# Designing a minibinder against a DUF7718 domain

An exposed β-strand poses a double chemical problem: its backbone needs hydrogen-bond partners, while its mixed polar and greasy side chains need compatible neighbors. Our target, a DUF7718 domain-containing protein from Anaerolineae, offers such a strand to an 88-residue minibinder.

Target: MAQLNAPEDKVCKTLAQETAFEVSLDLGVMMRVRFVRQRNRIISFVVQLECLIDNNWYPIIRYDTAHQFAHYDILRPDGTQDKRPMSVTDFNEALTYAQQDIKANFRYYRTRFEGWLNE

Starting binder: MVLRIETRLGGVEISIFIEGEGVEVSSDFLDKLMPIVMKYLDRLMEVSSEEEAEEVLEELEEEVKELAFKLSPDVRVELSFKIEEEEN

Backbone model:
Amino acid sequence: MAQLNAPEDKVCKTLAQETAFEVSLDLGVMMRVRFVRQRNRIISFVVQLECLIDNNWYPIIRYDTAHQFAHYDILRPDGTQDKRPMSVTDFNEALTYAQQDIKANFRYYRTRFEGWLNE
Amino acid sequence: MVLRIETRLGGVEISIFIEGEGVEVSSDFLDKLMPIVMKYLDRLMEVSSEEEAEEVLEELEEEVKELAFKLSPDVRVELSFKIEEEEN
Repeated sequence: MAQLNAPEDKVCKTLAQETAFEVSLDLGVMMRVRFVRQRNRIISFVVQLECLIDNNWYPIIRYDTAHQFAHYDILRPDGTQDKRPMSVTDFNEALTYAQQDIKANFRYYRTRFEGWLNE
Repeated sequence: MVLRIETRLGGVEISIFIEGEGVEVSSDFLDKLMPIVMKYLDRLMEVSSEEEAEEVLEELEEEVKELAFKLSPDVRVELSFKIEEEEN
């Protein structure tokens, strides 16, 4: 009976902003970002680097907040991945860091992935 | 160069697509465009009518086109807005 009036119903009425964007960083290099923002807080995000290699698009590295903490996945051509926590735990800072890291390092990440493809 | 932004806030949907030459311009344009989009989304949270929302979106469009022209006058800019009527 009383469960219909749980106290959290007023908090659930705050509008959330959902944003997705993609941007080319170089020929055959794309960064894709999705995030949900509510009252200036990032609730969740995904930031993924994708590269065109031998006419195939591959995801190379992914930062996200799955399981409610910020982490990144190092992706391999065979479909396996190494999951690691981010040293930055605040989601607003983590979203910014992920984009900066990809913008600064996509050539390294691409070269590393290409090396794995040739194994 | 390709930059695509899609965002939703309540019944308002905003799509921005920018295409042109010069891959290096993409990242710089993104860094300048995203704060503008966020500013207008914050203003949209405070409107009380569809007319007010349309005014905010017109200002957003003007600012995006002005930025695009300053950064690369040869880029193509496509914007579309959708406002769904409702509310309780």

The binder's first strand pairs with target residues E18 to S24, and its first helix lies across the adjoining side chains. All structures and binding effects here are computed, not measured in a laboratory. Each design mutates the baseline, the best binder so far.

## Design 1: R4H/L9N

Q: On the binder's strand, R4 forms a salt bridge with target E22, and L9 rests against target L15. What does R4H/L9N do?

A: The modelled interaction gets much weaker. H4 keeps only the backbone pairing with E22, and N9 meets target Q17 instead of L15. Losing either the charge pair or the greasy contact could contribute.

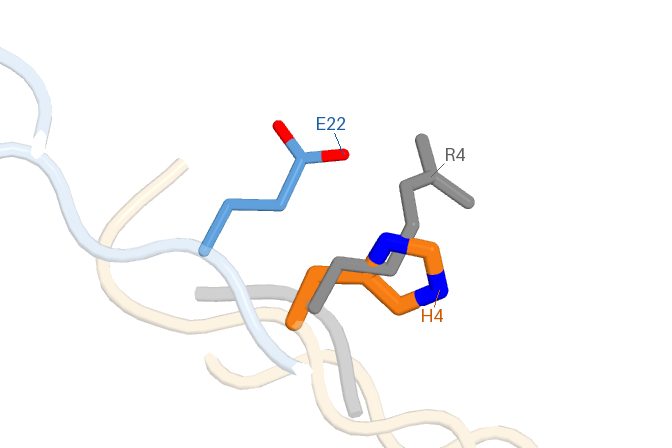
R4H beside target E22, with the old side chain gray, the new one orange and target residues blue. Here and below, any dashes link polar atoms that lie close in one sampled model; the discussion ignores those that don't recur across predictions.

## Design 2: I5W

Q: Mid-strand, binder I5 lies against target F21. How does I5W fare?

A: Predicted binding is improved, and I5W joins the baseline. W5 covers target T19 as well as F21, while binder M34 gains target F35, although binder T7 and S26 lose some contacts. The broad indole probably buries more of the target strand.

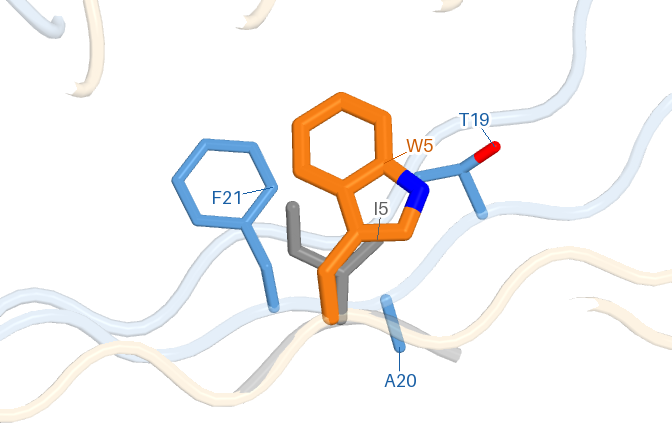
I5W with target T19, A20 and F21.

## Design 3: V23M/S27H

Q: Binder loop residue V23 touches target D26, and helix residue S27 touches target K103. What follows from V23M/S27H?

A: The pair is predicted to be neutral and is not kept. Both new side chains reach target L25, with H27 hydrogen-bonding to its backbone, but H27 leaves K103. The gains may simply offset the loss.

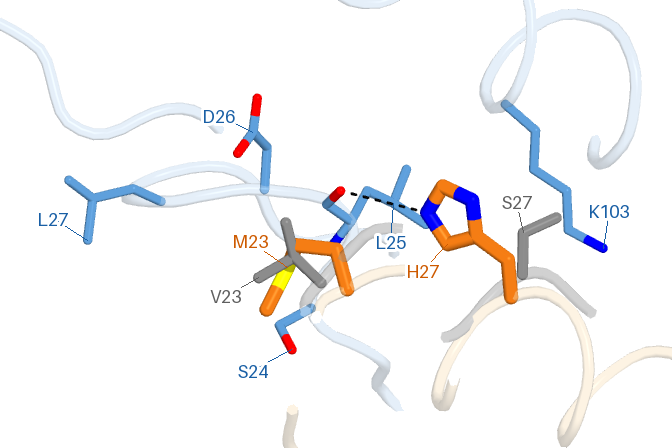
V23M/S27H near target L25, D26 and K103.

## Design 4: W5D/S27Y

Q: Binder W5 covers target T19 and F21, while S27 meets target K103. What about W5D/S27Y?

A: The modelled interface deteriorates sharply, and no reliable binding arrangement emerges. Burying aspartate's charge against F21 would plausibly be costly, though S27Y may share the blame.

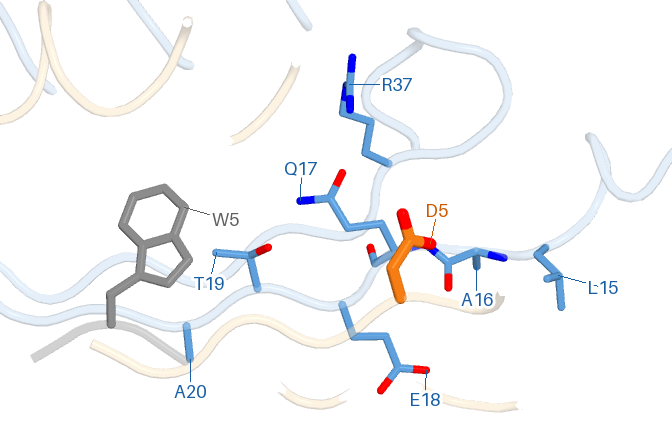
W5D, laid onto the earlier pose, near target T19 and A20.

## Design 5: V2S

Q: Early in the binder's strand, V2 hydrogen-bonds through its backbone to target S24. Does V2S matter?

A: Predicted binding is unchanged, so V2 stays. Serine makes the same bonds, which presumably need no particular side chain.

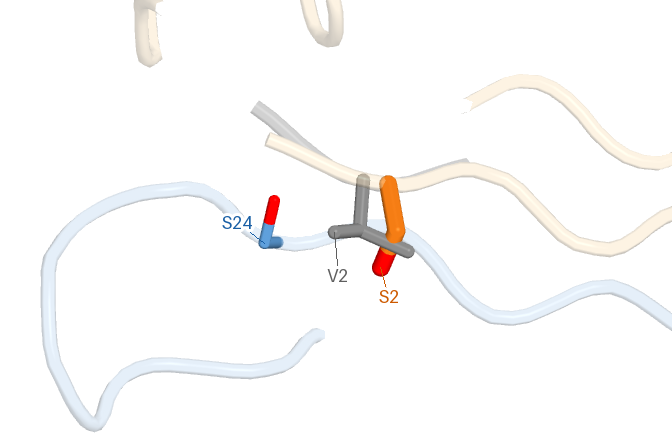
V2S beside target S24.

## Design 6: D42Y

Q: On the binder's helix, D42 forms a salt bridge with target R37. What does D42Y bring?

A: The mutation is predicted to be neutral, and the baseline stands. Y42 leans on target C12, and the binder shifts, trading contacts elsewhere. New packing may compensate for the lost charge pair.

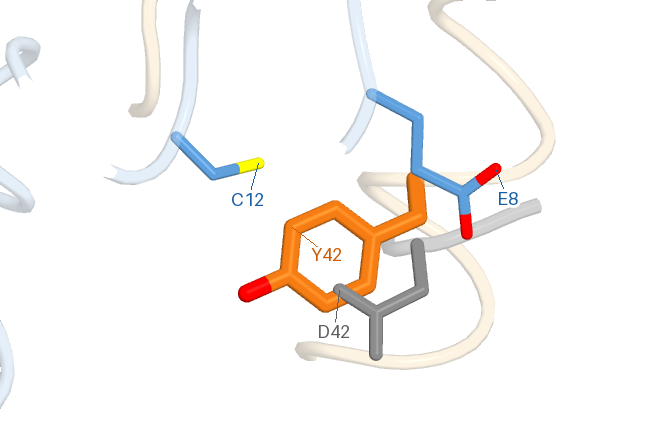
D42Y near target E8 and C12, with the old binder laid onto the new pose.

## Design 7: W5V

Q: Binder W5 spans target T19 and F21. What happens with W5V?

A: The modelled interaction gets weaker, so tryptophan stays. V5 reaches only F21, although binder T7 regains contacts with target E18 and T19. Valine is nonpolar but probably covers too little.

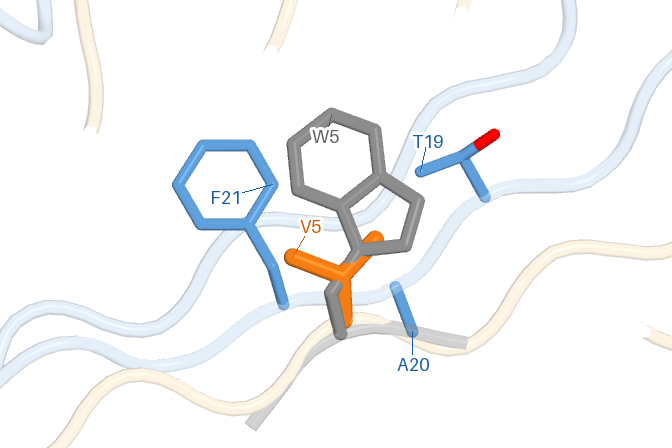
W5V with target T19, A20 and F21.

## Design 8: L41S

Q: Binder helix residue L41 sits against target Q17. How does L41S compare?

A: Predicted binding is unchanged, and leucine is retained. S41 only grazes target Q17 and R37, suggesting that leucine's packing on this polar patch adds little.

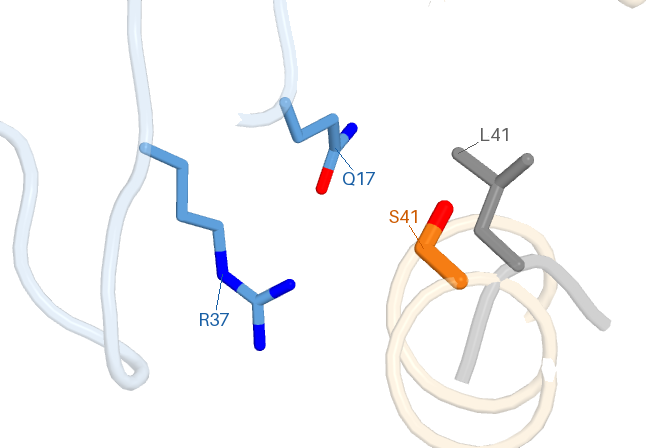
L41S near target Q17 and R37.

## Design 9: E6K

Q: Binder E6 pairs its backbone with target A20. What comes of the charge reversal E6K?

A: It is predicted to be neutral and is set aside. K6 keeps the backbone pairing. Neither side chain engages the target, which likely explains the indifference to charge.

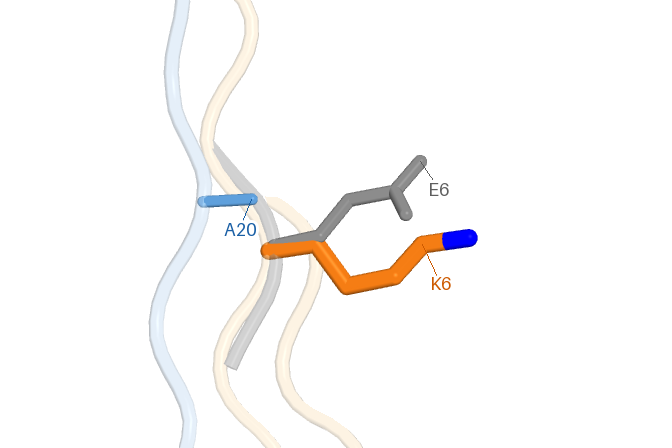
E6K beside target A20.

## Design 10: L41R

Q: Return to binder L41, against target Q17. What does L41R do?

A: Predicted binding is greatly reduced, and the binder finds no dependable placement. Since serine is tolerated, lost leucine packing is an unlikely cause. A long cation may instead crowd the site or repel nearby target R37.

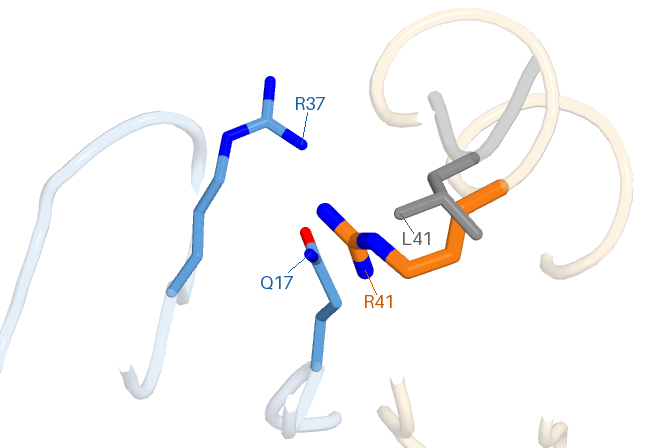
L41R, laid onto the earlier pose, near target Q17 and R37.

## Design 11: R8I

Q: In the baseline, binder R8 pairs its backbone with target E18. How does R8I fare?

A: The modelled interaction is about as strong as before, and R8 remains. Isoleucine suits β-strands and preserves the pairing, apparently the main job here.

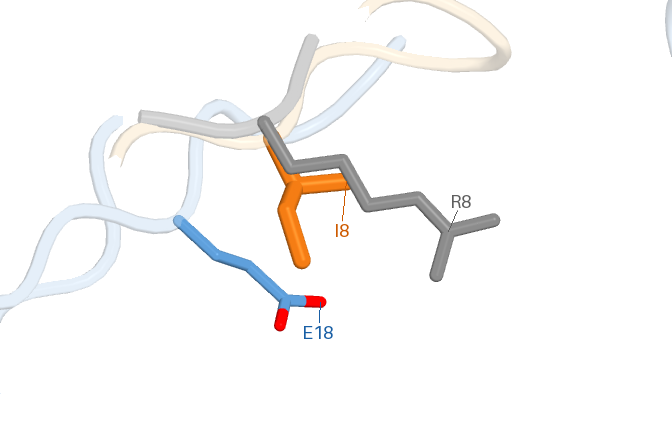
R8I beside target E18.

## Design 12: W5N

Q: Binder W5 lies over target T19 and F21. What follows from W5N?

A: This mutation is predicted to be strongly deleterious. N5 touches only F21, the binder shifts, and binder R4 loses its salt bridge to target E22. A small polar amide seems a poor cover for an aromatic ring.

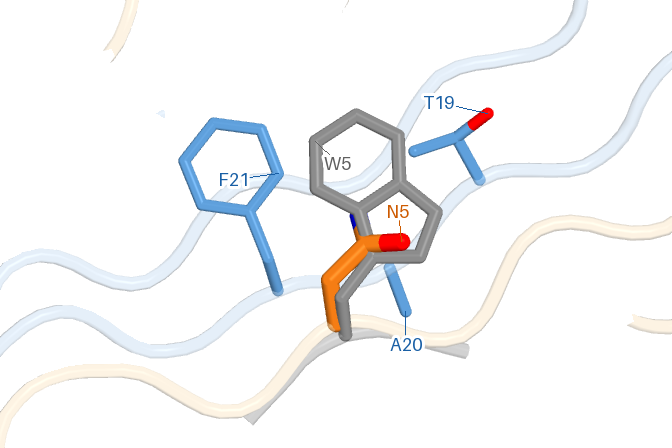
W5N with target T19, A20 and F21.

## Design 13: M1E/S27R

Q: The binder's terminal M1 skims target S24, and S27 contacts target K103. What about M1E/S27R?

A: Predicted binding is unchanged, leaving the baseline in place. E1 remains marginal, and R27 lies against target L25. Binder L3 gains target F21, perhaps offsetting losses that include binder R4's salt bridge.

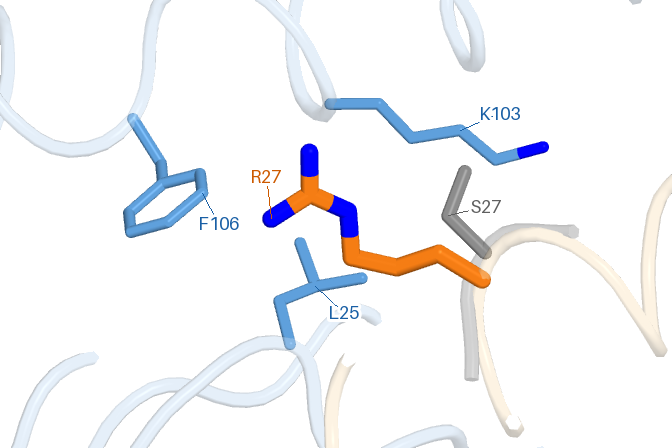
S27R near target L25, K103 and F106.

## Design 14: S27E/M45D

Q: On the binder's helix, S27 touches target K103, and M45 rests on target loop residues K13 and L15. What does S27E/M45D do?

A: The combination is predicted to be neutral and is dropped. Both acids merely brush their neighbors, while binder D42 gains a hydrogen bond to target Q17. Neither forms a salt bridge with the nearby lysine, perhaps because water competes well there.

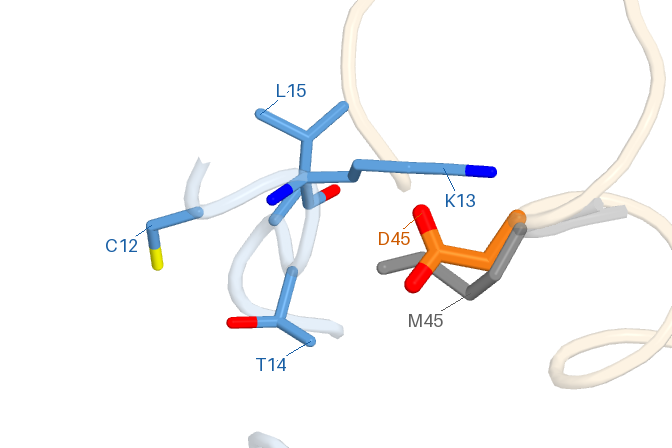
M45D near target K13, T14 and L15.

## Design 15: E6S/M34G

Q: Binder E6 pairs with target A20, and helix residue M34 contacts target F21 and F35. How does E6S/M34G fare?

A: The modelled interface deteriorates, so neither mutation is kept. S6 retains the pairing, but G34 makes no lasting contact and the binder shifts. Glycine is the likelier culprit, removing nonpolar packing and favoring helices poorly, though it is not tested alone.

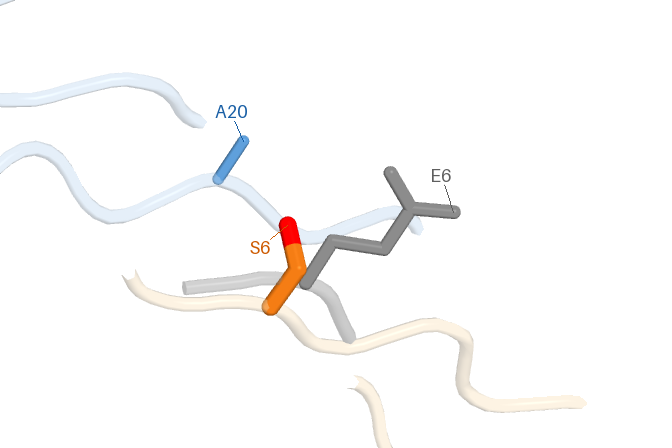
E6S beside target A20.

## Design 16: S26G/M38K

Q: Binder loop residue S26 hydrogen-bonds to the backbone of target S24, while helix residue M38 lies on target F35 and R37. What follows from S26G/M38K?

A: Predicted binding is unchanged, and the baseline holds. G26 loses its bond. K38 leaves F35 but stays against R37 and hydrogen-bonds to target N40, possibly compensating for losses that include binder D42's salt bridge.

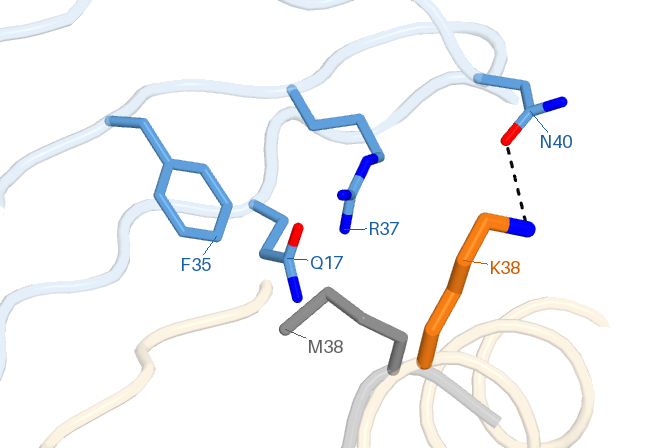
M38K among target Q17, F35, R37 and N40.

## Design 17: W5Y/E6K

Q: Binder W5 covers target T19 and F21, and E6 pairs with target A20. What happens with W5Y/E6K?

A: The modelled interaction gets weaker, and the pair is discarded. Y5 and K6 keep those partners, while contacts elsewhere reshuffle. E6K alone is neutral, pointing to tyrosine. The contacts do not explain why, but its smaller, hydroxyl-bearing ring may fit less well.

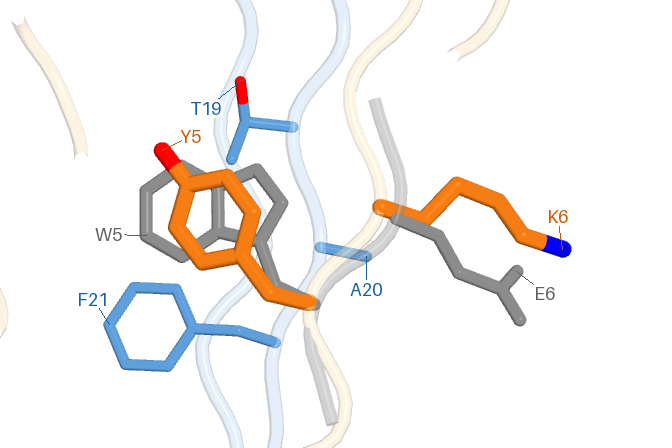
W5Y/E6K with target T19, A20 and F21.

## Design 18: T7S/M34I

Q: Binder strand residue T7 hydrogen-bonds to target T19, and M34 contacts target F21 and F35. What does T7S/M34I do?

A: The modelled interface improves, and both mutations enter the baseline. S7 keeps the T19 bond, I34 touches only F21, and binder D42 gains a hydrogen bond to target Q17. The contacts offer no clear explanation, and neither mutation can be credited alone.

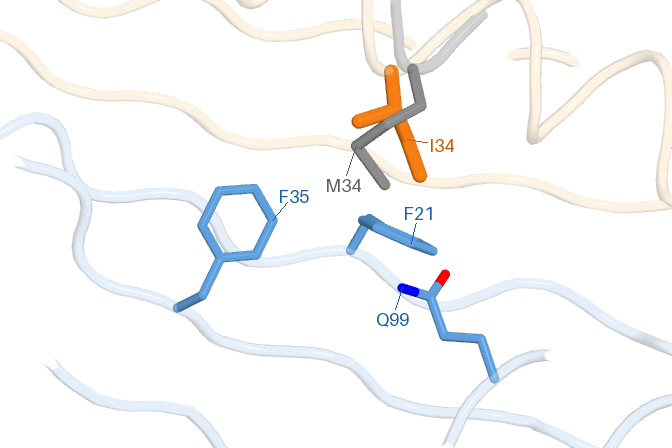
M34I near target F21, F35 and Q99.

## What the target wants

The best design carries I5W/T7S/M34I, and its predicted binding is improved over the start.

Final binder: MVLRWESRLGGVEISIFIEGEGVEVSSDFLDKLIPIVMKYLDRLMEVSSEEEAEEVLEELEEEVKELAFKLSPDVRVELSFKIEEEEN

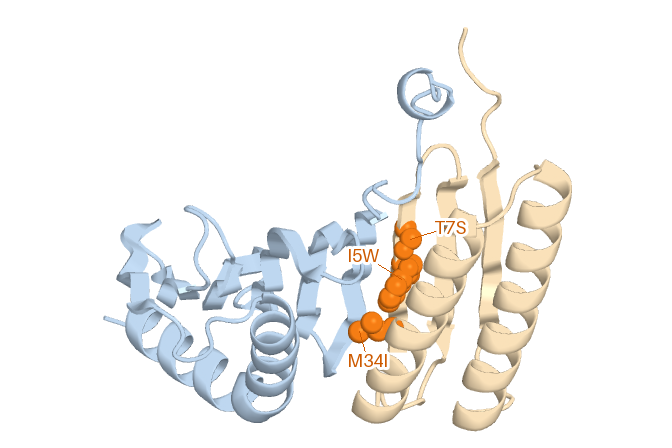
The whole final complex, with the target pale blue, the binder pale orange and side chains that differ from the start as orange spheres.

The predictions favor a binder strand whose positions 2, 4, 6 and 8 pair with target S24, E22, A20 and E18. Side chains can vary at 2, 6 and 8, whereas R4 and L9 are safest retained, since replacing them together is costly.

Target F21 appears to be the nonpolar center of the site. The models prefer tryptophan over it at binder position 5, with binder L30 and a nonpolar residue at 34 alongside. The favored combination joins I34 with S7, whose hydroxyl bonds to target T19. The surrounding loop and helix positions are more forgiving.

The predictions argue against smaller or more polar residues at binder position 5, against arginine at 41, and probably against glycine at 34.